Design review of a nanobody against a putative DNA polymerase III epsilon subunit

The starting design is a 123-residue nanobody (VHH) modelled against one face of a putative DNA polymerase III epsilon subunit from the Terrabacteria group. All structures and outcomes here are computed predictions, with no experimental check.

Target sequence: MTRVVAVDVETASSDHRSMCAIGLSVLENGVLEEAFYSLIKPAANANHFEYFNTKVHGIHPKDVQDAPTLPEVYPTIKSLLESGIVVAHNAVFDVSVIKNCCLNTGCPVPKVTYFDSVPLSRRAFPLLVNHKLDTVARYLKIPLDHHHAGSDAYACLAIVAAAMAKYEMCDCETMLNYLKISLKRM

Starting design: QVQLVETGGGLVQAGGSLRLSCAASGSTKSIQLMGWFRQAPGKEREFVATIRWYRGITYYADSVKGRFTISRDNGKNMVYLQMHSLKPEDTAIYYCAANLYTVLRDPSAMRYWGQGTQVTVSS

Numbering runs sequentially along each chain, not by an antibody scheme.

The binder's CDR3 lies along a target strand. Its Thr102 and Leu104 form backbone hydrogen bonds with target Tyr37 and Ala35, its Leu100 rests on Pro68, and its Tyr101 lies against Phe36, Ser38 and Val73. Binder Arg105 and Arg111 pair with target Glu33 and Glu72. CDR1 meets the target's Asp63, Asp66, Ala67 and Tyr37, while CDR2 reaches its Glu34, Asp145, His148 and Ser151.

Each mutant is made from the baseline, the best design so far, and compared with it. Mutated residues always belong to the binder.

1. Gln32Glu+Leu100Ser+Leu104Pro+Arg105Asn greatly weakens predicted binding. In the baseline, these positions touch target Tyr37, Pro68, Ala35 and Glu33, but the mutant has no reliable pose. Proline lacks the amide hydrogen used in strand pairing, and asparagine cannot make Arg105's salt bridge. Either may contribute, though the effects cannot be separated. The baseline stays.

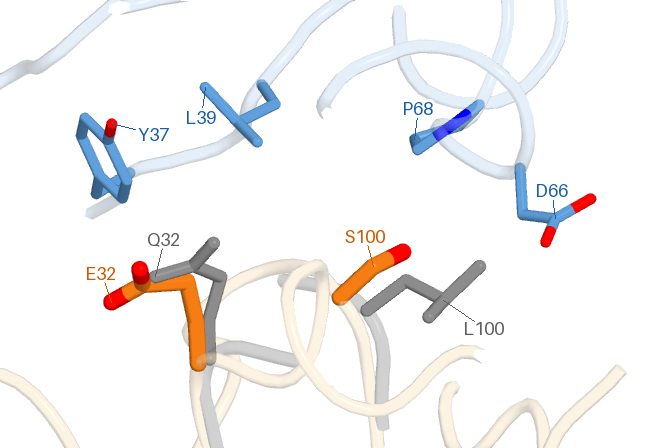
Leu100Ser and Gln32Glu near target Tyr37 and Pro68, with old side chains gray, new ones orange and target residues blue. Here and below, any dashes link polar atoms that lie close in one sampled model; only those that persist from model to model count as bonds in the text.

2. In the Ser30Ile+Tyr54Leu+Leu100Val+Leu104Arg mutant, the modelled interaction is much weaker. Ser30 in CDR1 had hydrogen-bonded to the backbone of target Asp63, and Tyr54 in CDR2 to target Asp145. Neither replacement side chain can do so, and both CDR3 leucines change too. No convincing placement emerges, leaving the cause unresolved and the baseline unchanged.

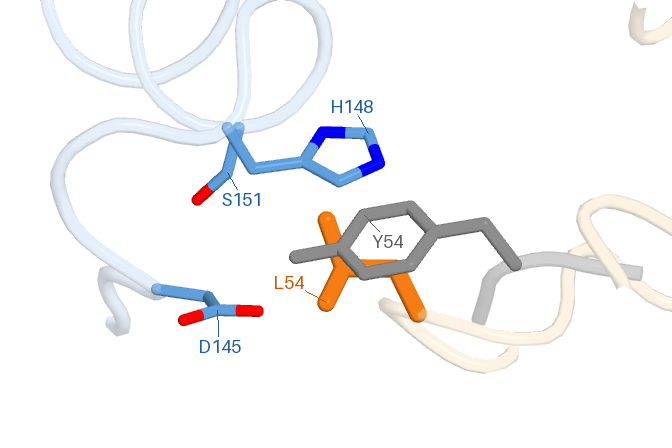
Tyr54Leu beside target Asp145, His148 and Ser151.

3. With Gln32Glu+Leu100Glu, the binder is predicted to fall far short of the baseline. Gln32 and Leu100 had rested on target Tyr37 and Pro68, and the mutant cannot be placed with confidence. Two carboxylates may be costly against these uncharged residues on an otherwise acidic face. Neither is carried forward.

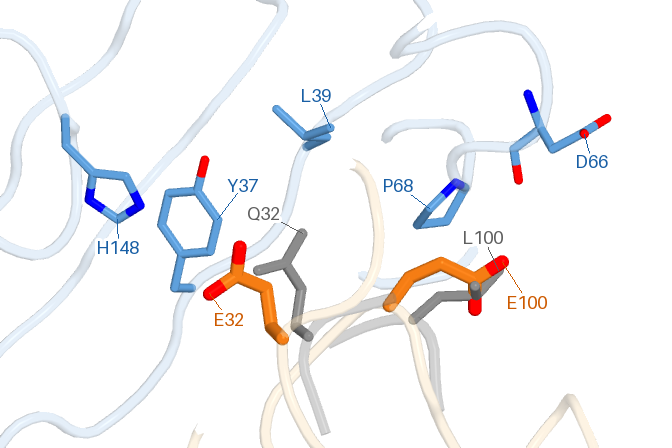
Leu100Glu and Gln32Glu with target Tyr37, Leu39, Asp66 and Pro68.

4. Lys29Arg+Ser30Ala strengthens predicted binding. In CDR1, Lys29 merely lay against target Asp63, whereas Arg29 forms a salt bridge with it and also touches the like-charged Lys62. Ala30 gives up the hydrogen bond to the Asp63 backbone but stays against target Ala67. The new ion pair plausibly outweighs these costs, although neither mutation is tested alone. This mutant becomes the baseline.

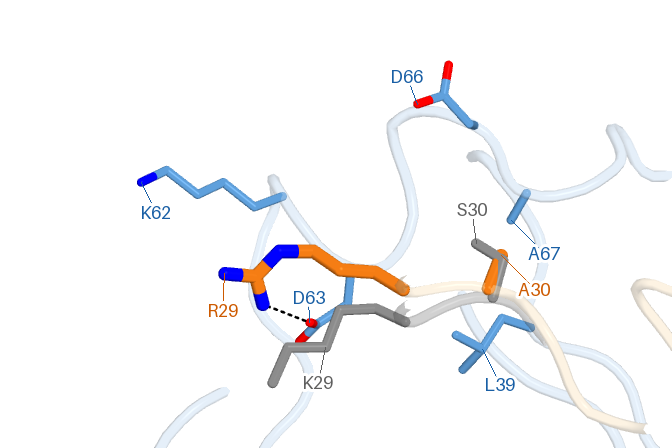
Ser30Ala and Lys29Arg beside target Lys62, Asp63 and Ala67.

5. In the Arg29Trp mutant, the computed interaction is greatly weakened. Tryptophan still touches target Asp63 but loses the salt bridge and the Lys62 contact. Elsewhere, binder Arg55 gains contact with target Ser151. Aromatic bulk appears a poor substitute for positive charge here, and Arg29 stays.

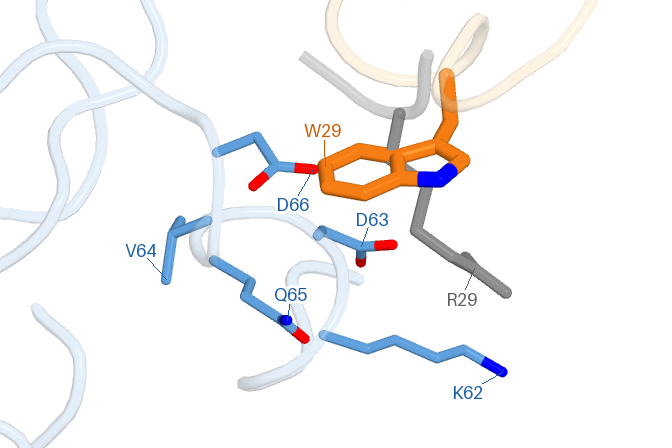
Arg29Trp beside target Lys62, Asp63 and Asp66.

6. With Arg52Tyr, the binder is expected to perform about like the baseline. Arg52 in CDR2 made a salt bridge and a hydrogen bond with target Glu34, which tyrosine only grazes. Binder Tyr54 also leaves target Asp145, and binder Val103 leaves Phe36. These contacts seem dispensable, but the mutation brings no gain and is not kept.

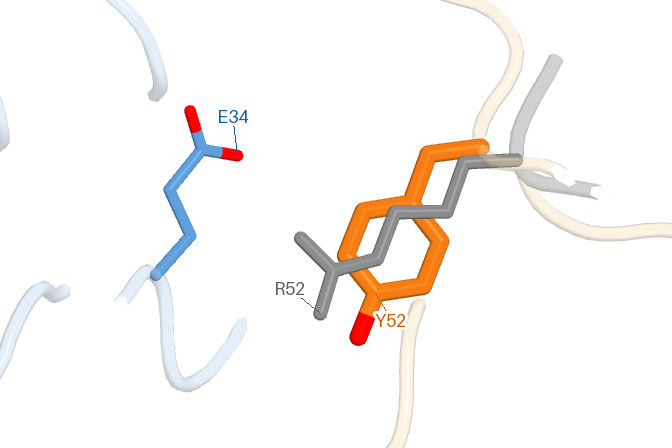
Arg52Tyr beside target Glu34.

7. Arg29Asp weakens predicted binding. Reversing the charge swaps partners: Asp29 forms a salt bridge with target Lys62 but sits near the like-charged Asp63. Together with the tryptophan result, this suggests that complementing Asp63 matters more than relieving repulsion from Lys62. Arg29 remains.

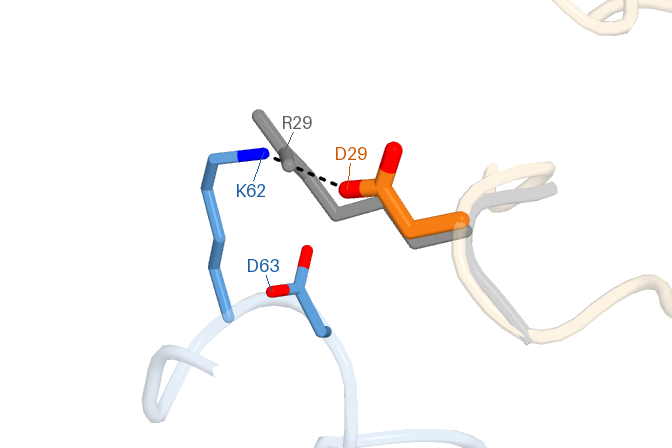
Arg29Asp beside target Lys62 and Asp63.

8. In the Arg52Gln+Tyr101Trp mutant, the modelled interaction is roughly preserved. Gln52 loses the bonds to target Glu34. In CDR3, the larger ring of Trp101 keeps target Phe36, Ser38 and Val73 and also reaches Pro68, while binder Arg111 gains a salt bridge with Glu72. The changes may offset one another or each matter little. The baseline stays.

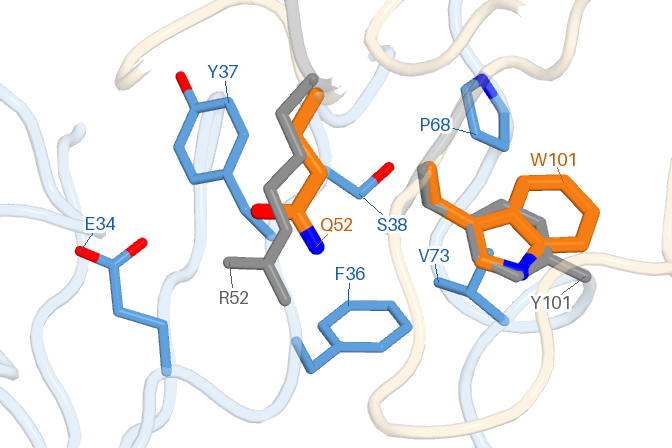
Tyr101Trp and Arg52Gln with target Glu34, Phe36, Pro68 and Val73.

9. With Leu104Thr, the binder is computed to underperform the baseline by a wide margin. Leu104 lay against target Glu33 and Ala35, pairing backbones with the latter, whereas Thr104 touches only Phe36. Binder Val103 loses Phe36, and binder Tyr54 loses Asp145. Threonine has the same backbone groups, so the missing bond suggests that the loop has shifted. Leu104 is retained.

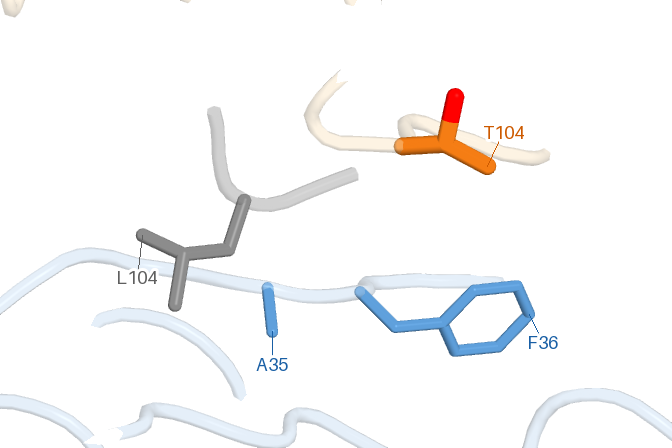
Leu104Thr near target Ala35 and Phe36, with the old binder laid onto the new pose.

10. Gln32Ile+Tyr54Leu+Ile57His+Leu104Phe sharply weakens predicted binding. Gln32, Tyr54 and Leu104 had anchored each CDR, at target Tyr37, His148 and Ala35 respectively, while Ile57 only brushed Glu34. With no dependable pose, the loss cannot be traced to any one mutation, and none is kept.

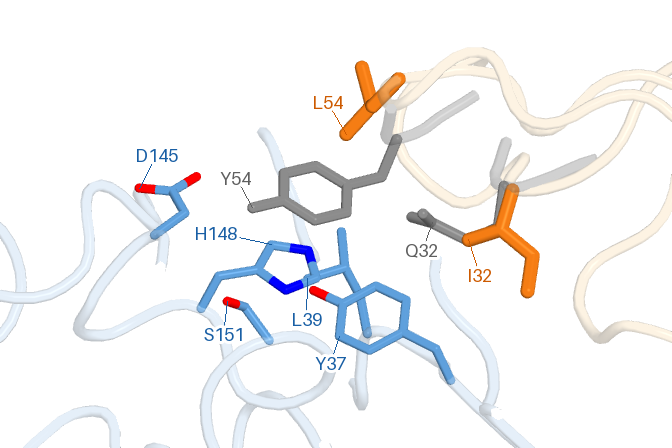
Tyr54Leu and Gln32Ile near target Tyr37, Asp145 and His148, with the mutant laid onto the baseline's pose.

11. In the Arg29Lys+Ala30Ser+Arg52Gln+Leu104Ser mutant, the predicted interaction is far weaker. CDR1 reverts to its starting sequence, giving up the arginine that paired with target Asp63, and no trustworthy pose results. Gln52 was tolerated in mutant 8, so the reversion and the loss of leucine against target Ala35 are likelier causes. The baseline holds.

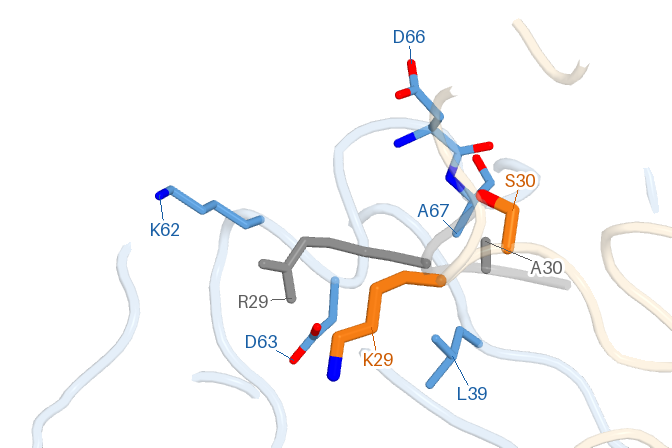
Arg29Lys and Ala30Ser near target Lys62, Asp63 and Ala67, with the mutant laid onto the baseline's pose.

12. With Arg29Lys+Gln32Glu+Leu104Thr+Arg105Asp, the binder is expected to do far worse than the baseline. The old residues met target Asp63, Tyr37, Ala35 and Glu33, and the mutant's placement is uncertain. Asp105 puts an acid where arginine paired with Glu33, but Leu104Thr alone was already very costly, so the other effects remain unknown. Nothing carries forward.

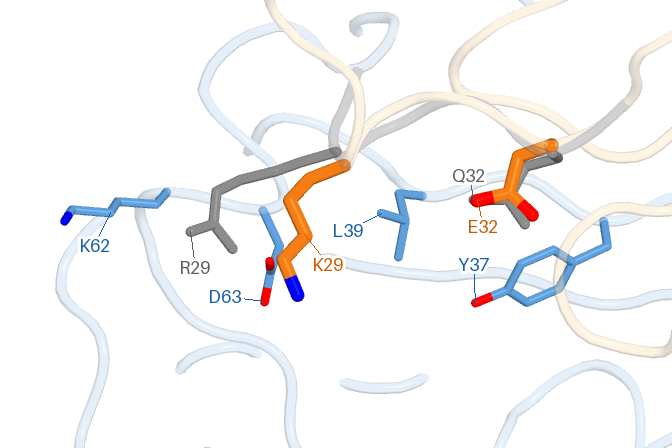
Arg29Lys and Gln32Glu near target Tyr37 and Asp63, with the mutant laid onto the baseline's pose.

13. Arg52Gln+Tyr54Gln+Tyr101Trp+Val103Gly strengthens predicted binding. Gln52 and Trp101 sit as in mutant 8. Gln54 hydrogen-bonds to target His148 in place of tyrosine's bond to Asp145, and binder Arg55 settles against His148 and Ser151. Gly103 gives up target Phe36, and binder Leu104 leaves Glu33 and Ala35, backbone bond included.

Because mutant 8 was neutral, the gain appears to need Gln54, Gly103 or both, possibly helped by the other two mutations. Glycine's flexibility may let CDR3 rearrange. All four enter the baseline.

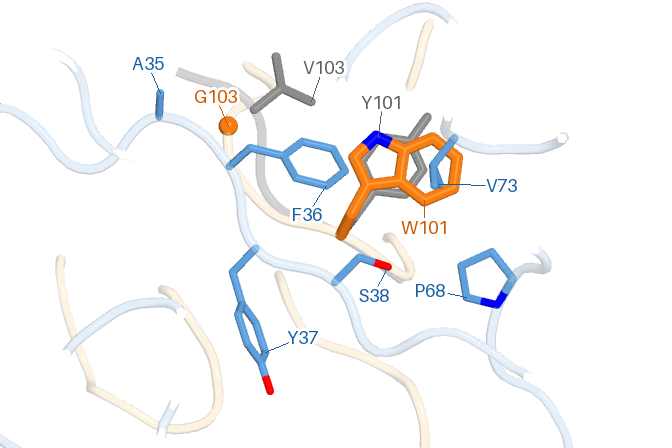
Tyr101Trp and Val103Gly with target Ala35, Phe36, Pro68 and Val73.

14. In the Leu104Thr mutant of this new baseline, the computed interaction is strengthened. Neither leucine nor threonine now touches the target consistently, so contacts do not explain the gain. A small polar side chain may suit a position that has left the interface, whereas in mutant 9 the same mutation removed a leucine engaged with the target. Thr104 joins the baseline.

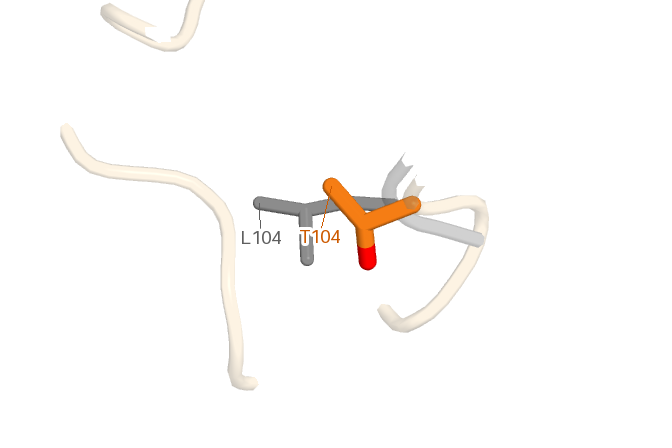
Leu104Thr, with no target residue close enough to be drawn.

15. With Arg55Lys, the binder is predicted to underperform the baseline. Both side chains form a salt bridge from CDR2 to target Glu34, but lysine loses arginine's contacts with His148 and Ser151. The broad, flat guanidinium group probably supplies packing that charge alone cannot replace. Arg55 stays.

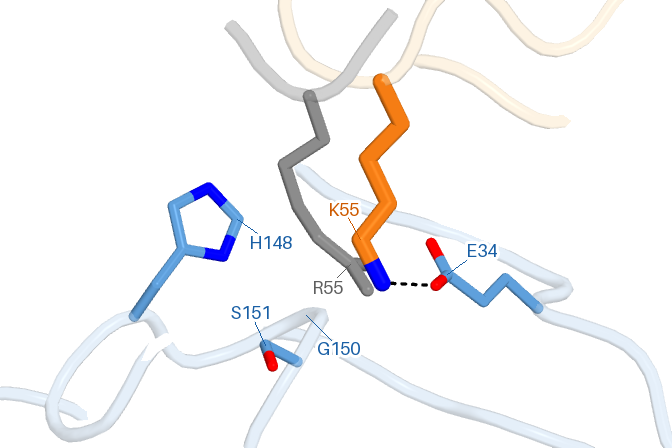
Arg55Lys beside target Glu34, His148 and Ser151.

The best design overall is mutant 14, which carries Lys29Arg+Ser30Ala+Arg52Gln+Tyr54Gln+Tyr101Trp+Val103Gly+Leu104Thr. Its interface is confidently modelled, and it is predicted to bind far better than the starting design.

Final design: QVQLVETGGGLVQAGGSLRLSCAASGSTRAIQLMGWFRQAPGKEREFVATIQWQRGITYYADSVKGRFTISRDNGKNMVYLQMHSLKPEDTAIYYCAANLWTGTRDPSAMRYWGQGTQVTVSS

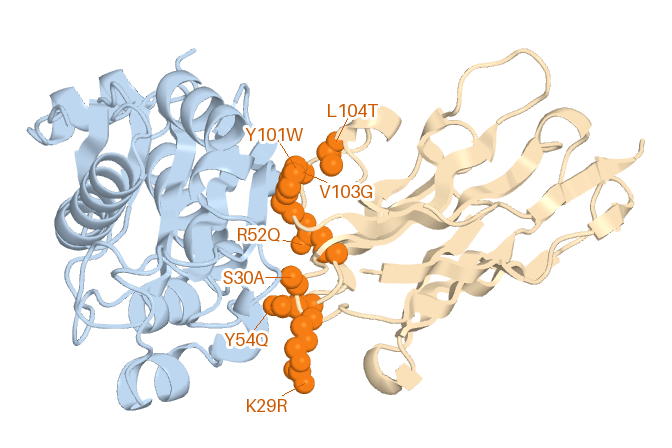
The whole final complex, with the target pale blue, the binder pale orange and side chains that differ from the start as orange spheres.

For this target, the predictions favor a CDR3 core with a large aromatic at binder position 101 against target Phe36, Ser38 and Val73. Beside it, binder Leu100 rests on Pro68 and Thr102 pairs with the Tyr37 backbone, while CDR1 sets Gln32 on Tyr37 and a small Ala30 on Ala67. The individual contributions of these residues are not isolated.

The clearest predicted preferences are for arginine at binder position 29, facing target Asp63, and at 55, spanning Glu34, His148 and Ser151. Glutamine at binder position 54 offers a hydrogen bond to His148, and 52 need not be charged. At binder position 104, leucine is favored while it lies against the target strand, and threonine once it is clear of it, as in the design with Gly103.

The predictions argue against tryptophan or aspartate at binder position 29, lysine at 55, and acids at 32 and 100 together. Every combination that replaces Leu104 while it still contacts the target loses its modelled pose, so that position is best changed only after checking how CDR3 sits.